User: The target is a FAS1 domain-containing protein: MKKVIFILSTFALFLFVQHARAQESQDIVDVAVSVEDFSTLVTALKAADLVETLKGDGPFTVFAPVNSGFAKIDSKTLNSLLMPENKDKLSAILTYHVVSGKIAAADVVAALEKGNGKAELVTVNGGKITAMKKDDGIYLMDANGKHSKIAKTDVMASNGVIHIIEDVVMPN

The starting minibinder is: SDEDEDRFIYYILFFFGNLVKAGGQTREEFEEFARYARASVKSEEMKRKFDEYVREMEEWFDRNQ

Model: All structures here, and all verdicts on whether a change strengthens, weakens or preserves binding, are computed rather than measured.

User: How does the binder fare in the first round, with p.Tyr11Phe and p.Glu44Pro?

Model: It ranks far lower than the start, which remains the template, the best design so far. Binder Tyr11, in helix 1, lies against target Lys46 and Ala47, while binder Glu44, in helix 3, makes no lasting contact. The variant cannot be placed reliably on the target. Proline may disrupt the helix, but its effect cannot be separated from the loss of the tyrosine hydroxyl.

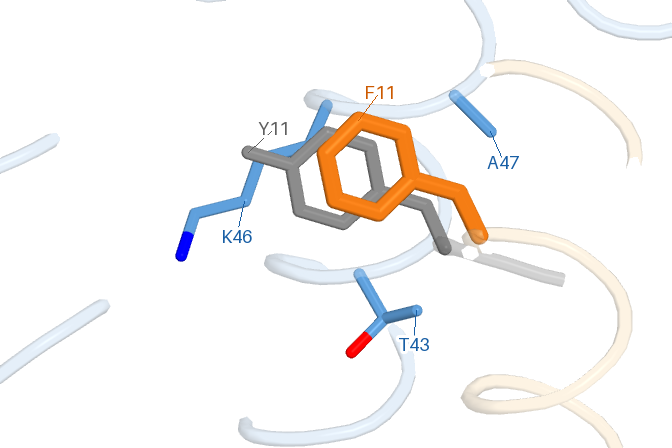
The change p.Tyr11Phe near target Thr43, Lys46 and Ala47, with the old side chain gray, the new one orange and target residues blue. Dashes in these pictures mark polar contacts in a single prediction; the text goes by what most predictions agree on, which may be fewer bonds.

User: What about p.Phe15Ile?

Model: This is expected to reduce affinity. Phe15, on binder helix 1, spans a largely nonpolar patch of target Thr40, Ala44, Phe70, Leu78 and Leu82. With isoleucine the binding position is uncertain, perhaps because the smaller side chain reaches that patch poorly in this template.

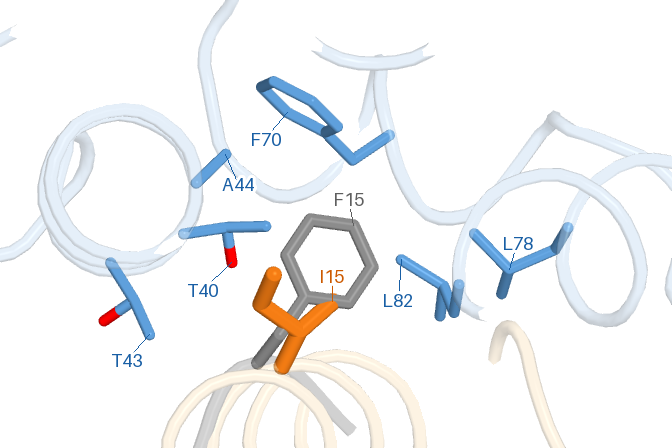
The change p.Phe15Ile among target Thr40, Ala44, Phe70, Leu78 and Leu82.

User: And p.Leu19Tyr?

Model: It ranks far lower. Leu19, further along binder helix 1, touches target Phe70 and Ala71. The variant has no dependable docking arrangement, suggesting that a bulky ring with a polar tip fits badly here.

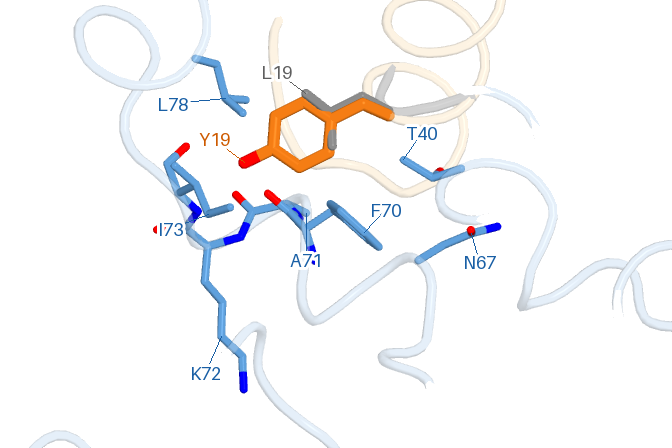
The change p.Leu19Tyr, overlaid on the template's pose, near target Phe70 and Ala71.

User: What does p.Gln25Thr do?

Model: A large reduction in affinity is expected. Gln25, in a binder loop, only grazes target Ser75, yet threonine leaves the complex poorly defined. So faint a contact does not explain the drop.

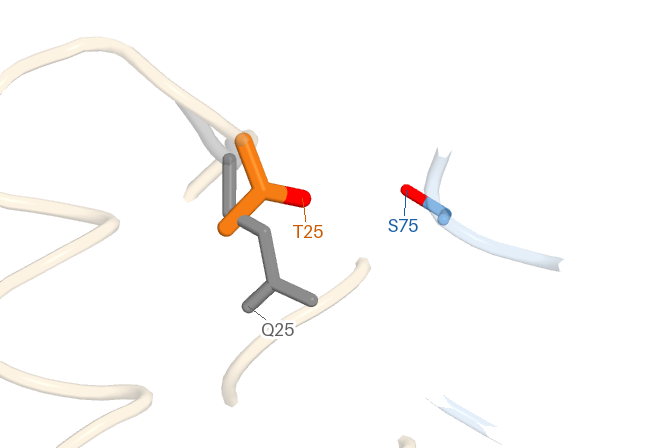
The change p.Gln25Thr, overlaid on the template's pose, beside target Ser75.

User: How does p.Ile12Ala compare?

Model: It ranks far higher and becomes the template. Ile12, in binder helix 1, contacts target Ala47 and Leu82. Alanine keeps only Leu82, while binder Phe33 gains a contact with target Met83. Trimming a branched side chain to a methyl group may let the surfaces settle together better, and alanine also favors helices.

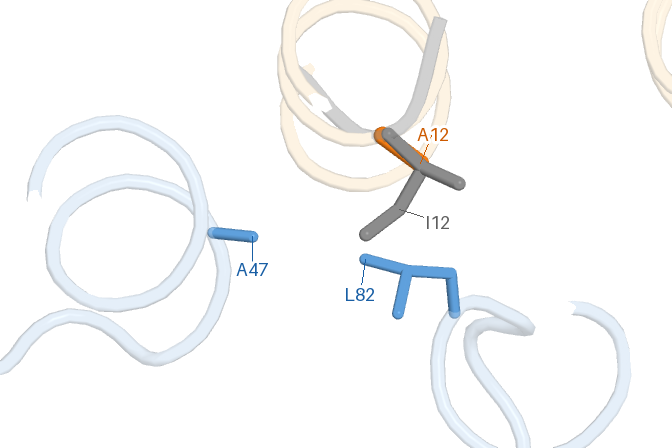
The change p.Ile12Ala beside target Ala47 and Leu82.

User: What happens with p.Phe15Ile on this template?

Model: The rank is about unchanged, and the binder keeps Phe15. Isoleucine holds target Ala44 and Leu82 and trades Thr40, Phe70 and Leu78 for Thr43. Elsewhere, binder Leu19 reaches target Leu78 and binder Gln25 hydrogen-bonds to the backbone of target Ile73, while some packing against target Ser39 and Asn67 disappears. Binder Ala12 apparently makes a previously costly change tolerable.

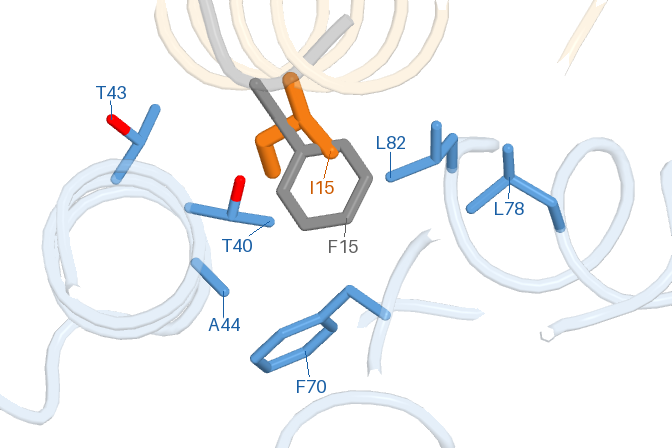
The change p.Phe15Ile near target Thr43, Ala44 and Leu82.

User: And p.Phe15His?

Model: That ranks far lower. Binder Phe15 nestles against target Phe70, Leu78 and Leu82, whereas histidine yields no trustworthy placement. Its polar ring probably suits these greasy neighbors less than either hydrocarbon side chain does.

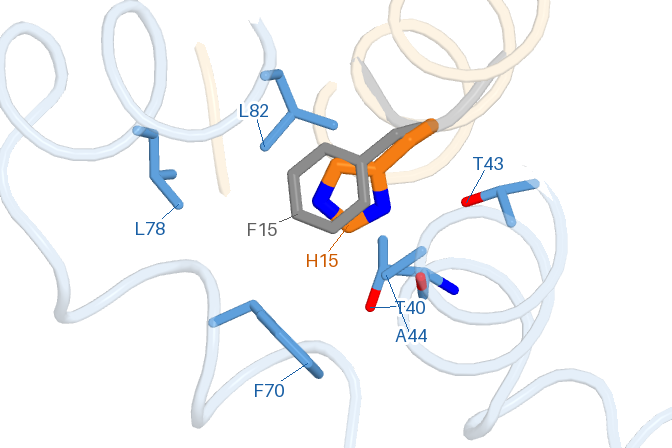
The change p.Phe15His, overlaid on the template's pose, near target Phe70, Leu78 and Leu82.

User: What comes of p.Phe33Met?

Model: It is expected to reduce affinity sharply. Phe33, in binder helix 2, rests on target Met83, and with methionine the binding geometry is unresolved. A flexible chain may not supply the support of a rigid ring.

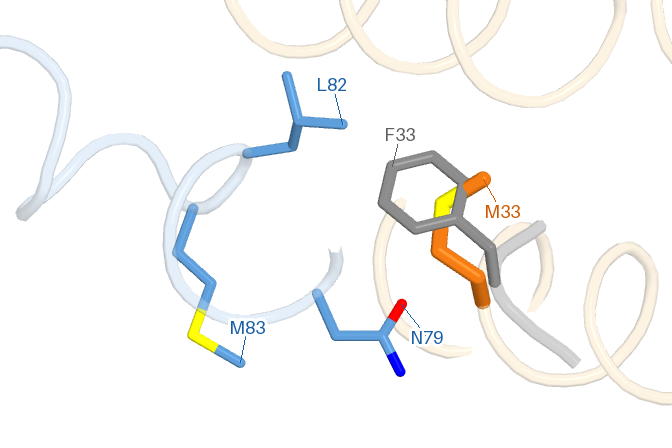
The change p.Phe33Met near target Asn79, Leu82 and Met83.

User: How about a round pairing p.Tyr11Val with p.Asn18Ile?

Model: The pair ranks far lower. On binder helix 1, Tyr11 covers target Lys46 and Ala47, and Asn18 hydrogen-bonds to the backbone of target Ser39. The variant finds no convincing fit. Valine has less reach and isoleucine's side chain cannot hydrogen-bond, so either could be responsible.

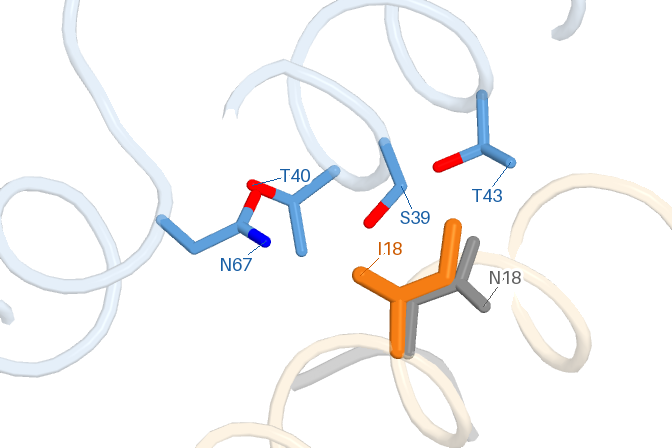
The change p.Asn18Ile, overlaid on the template's pose, near target Ser39 and Thr40.

User: What about p.Phe15Ser, p.Asn18Tyr and p.Tyr36Trp together?

Model: They are expected to reduce affinity greatly. In the template, binder Phe15 covers the nonpolar patch, Asn18 bonds to target Ser39, and Tyr36, in binder helix 2, meets target Met83. The new contacts are too uncertain to describe. Serine removes hydrophobic surface and the other two add bulk, but none can be singled out.

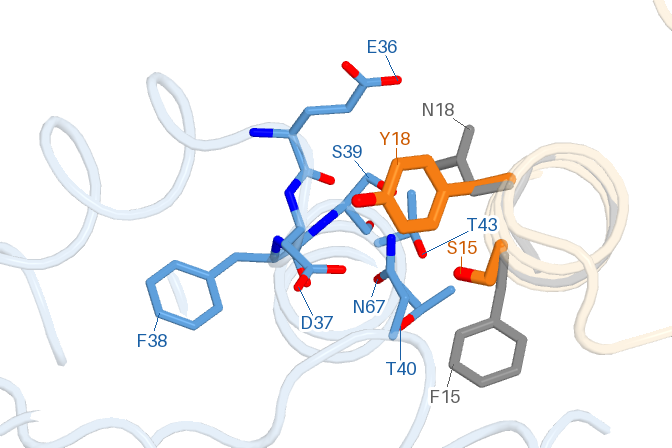
The changes p.Phe15Ser and p.Asn18Tyr, overlaid on the template's pose, near target Ser39, Thr40 and Thr43.

User: Where does p.Phe14Ile rank?

Model: Far lower than the template. Both side chains touch target Thr43 from binder helix 1. Binder Tyr11, Phe15 and Asn18 gain contacts with that threonine, while binder Phe16 loses target Asn79 and Asn18 stops packing against target Ser39. These exchanges do not clearly account for the fall.

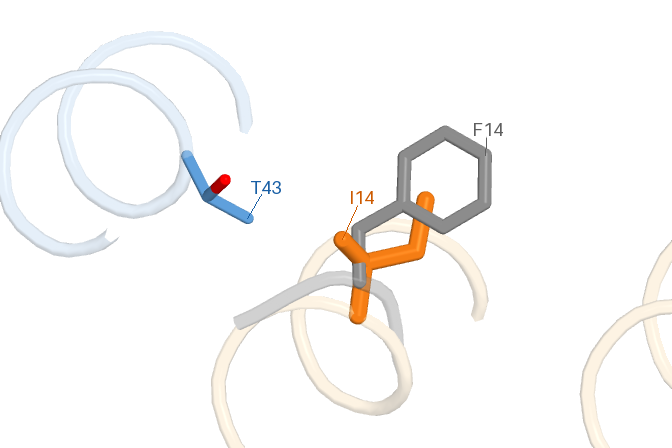
The change p.Phe14Ile beside target Thr43.

User: And p.Tyr36Asn?

Model: This is expected to enhance affinity, and it is carried forward. Binder Tyr36 leans on target Met83, whereas the small, polar asparagine has no persistent partner on the target. Binder Phe33 loses Met83 too. With contacts only lost, the reason for the gain is unclear.

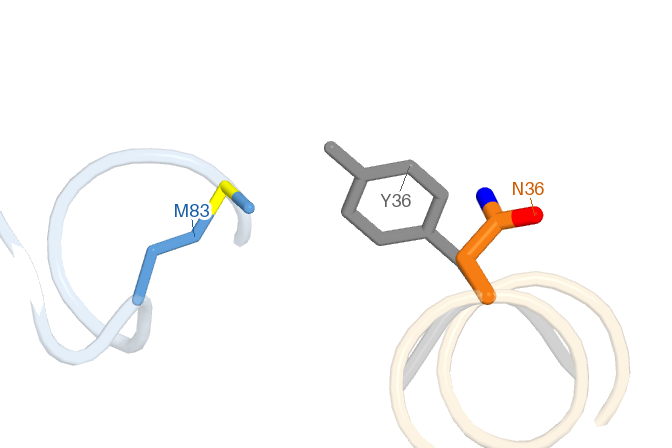
The change p.Tyr36Asn beside target Met83.

User: How do p.Phe15Ile, p.Ala22Glu and p.Ser40Arg fare together?

Model: The trio ranks higher and forms the new template. In binder helix 2, Ser40 has no stable contact, but the longer, positive Arg40 reaches target Pro84 and makes a salt bridge with Glu85. Binder Ile15 again trades target Thr40, Phe70 and Leu78 for Thr43. Glu22, in binder helix 1, keeps alanine's contact with target Asn67 but brings a negative charge near target Asp37. Among other shifts, binder Leu19 gains target Leu78 and binder Phe14 largely loses target Thr43. The salt bridge plausibly helps, though no round isolates it.

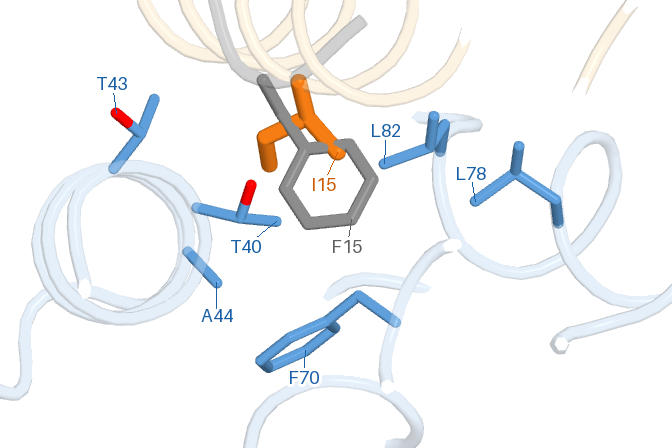
The change p.Phe15Ile among target Thr43, Ala44, Phe70 and Leu82.

User: What is the effect of p.Glu5Gln?

Model: Predicted affinity holds about steady, so the template stays. Both side chains touch target Pro84 from binder helix 1, suggesting that this contact needs no charge.

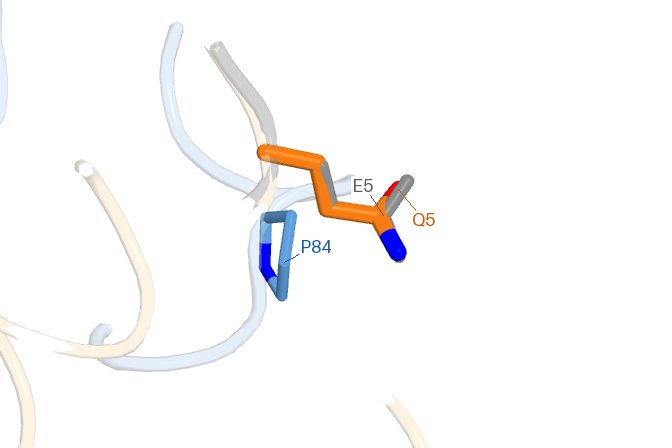
The change p.Glu5Gln beside target Pro84.

User: And p.Phe14Ile with p.Leu19Val?

Model: Together they rank higher, and both enter the template. Binder Ile14 sits against target Thr43, which Phe14 now only brushes, and binder Val19 keeps leucine's contacts with target Phe70, Ala71 and Leu78. Binder Asn18 gains a hydrogen bond to target Thr40, and binder Glu22 reaches target Ser68, although hydrogen bonds to target Ile73 and Ser75 are lost. Smaller side chains may let helix 1 reseat. Since p.Phe14Ile alone ranks far lower on an earlier template, its effect probably depends on Val19 or the intervening changes.

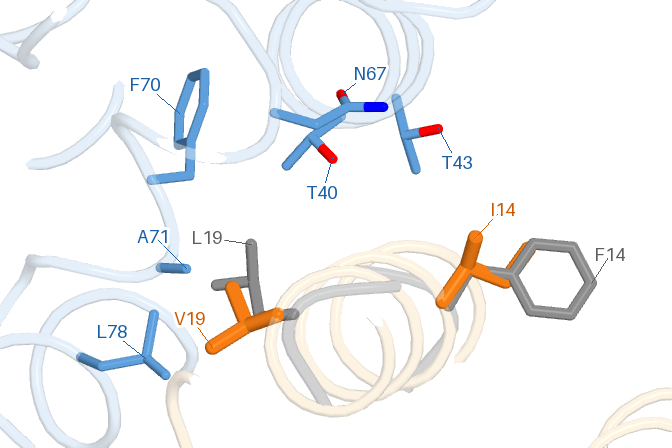
The changes p.Leu19Val and p.Phe14Ile near target Thr43, Phe70, Ala71 and Leu78.

User: What does p.Glu5Asn do?

Model: It ranks about level with the template and is not kept. Binder Glu5 lies against target Pro84, which the shorter asparagine scarcely reaches, so that contact seems to matter little.

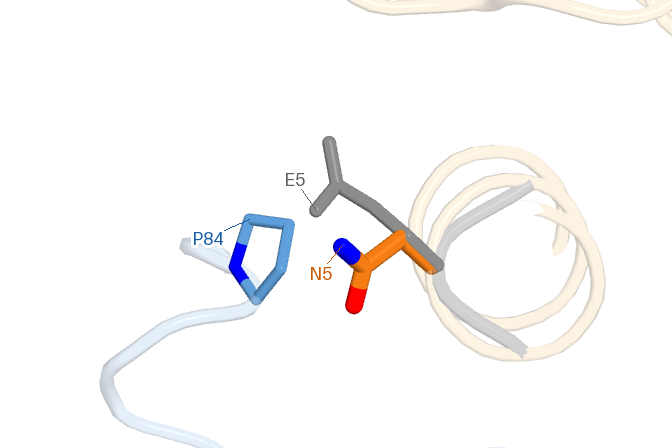
The change p.Glu5Asn beside target Pro84.

User: Which design ranks highest overall?

Model: The one carrying p.Ile12Ala, p.Phe14Ile, p.Phe15Ile, p.Leu19Val, p.Ala22Glu, p.Tyr36Asn and p.Ser40Arg. It ranks far higher than the start, and its interface is predicted with confidence.

Its sequence is: SDEDEDRFIYYALIIFGNVVKEGGQTREEFEEFARNARARVKSEEMKRKFDEYVREMEEWFDRNQ

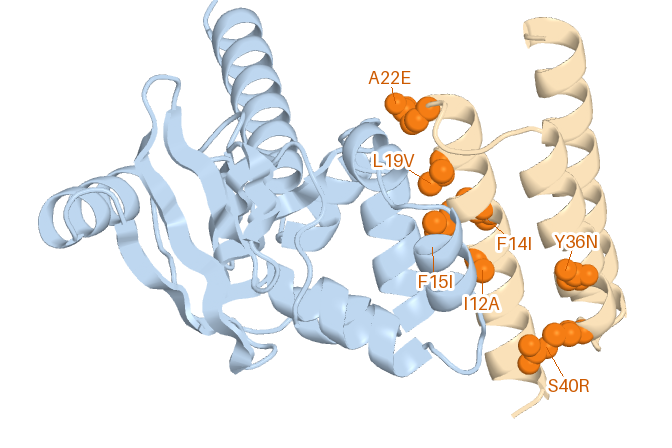
The whole final complex, with the target pale blue, the binder pale orange and side chains that differ from the start as orange spheres.

User: What does this target want from a binder?

Model: The predictions favor a mostly hydrophobic face on binder helix 1. Its Phe8, Tyr11, Ala12, Ile15, Phe16 and Val19 cover target Thr43, Ala44, Ala47, Phe70, Leu78 and Leu82. The clearest preference is for a small side chain at binder position 12, alongside nonpolar ones at 15 and 19. Isoleucine at 14 or 15 depends on its surroundings.

Around that face, the favored design pairs binder Arg7 with target Asp49 and binder Arg40 with target Glu85. Binder Asn18 and Gln25 hydrogen-bond to target Thr40 and Ser75, respectively. Binder helix 2 does better with phenylalanine than methionine at 33, but needs no ring at 36.

The predictions disfavor histidine at binder position 15, tyrosine at 19 and threonine at 25. Serine at 15, proline at 44 and replacements of Tyr11 or Asn18 also warrant caution, though they appear only in combinations.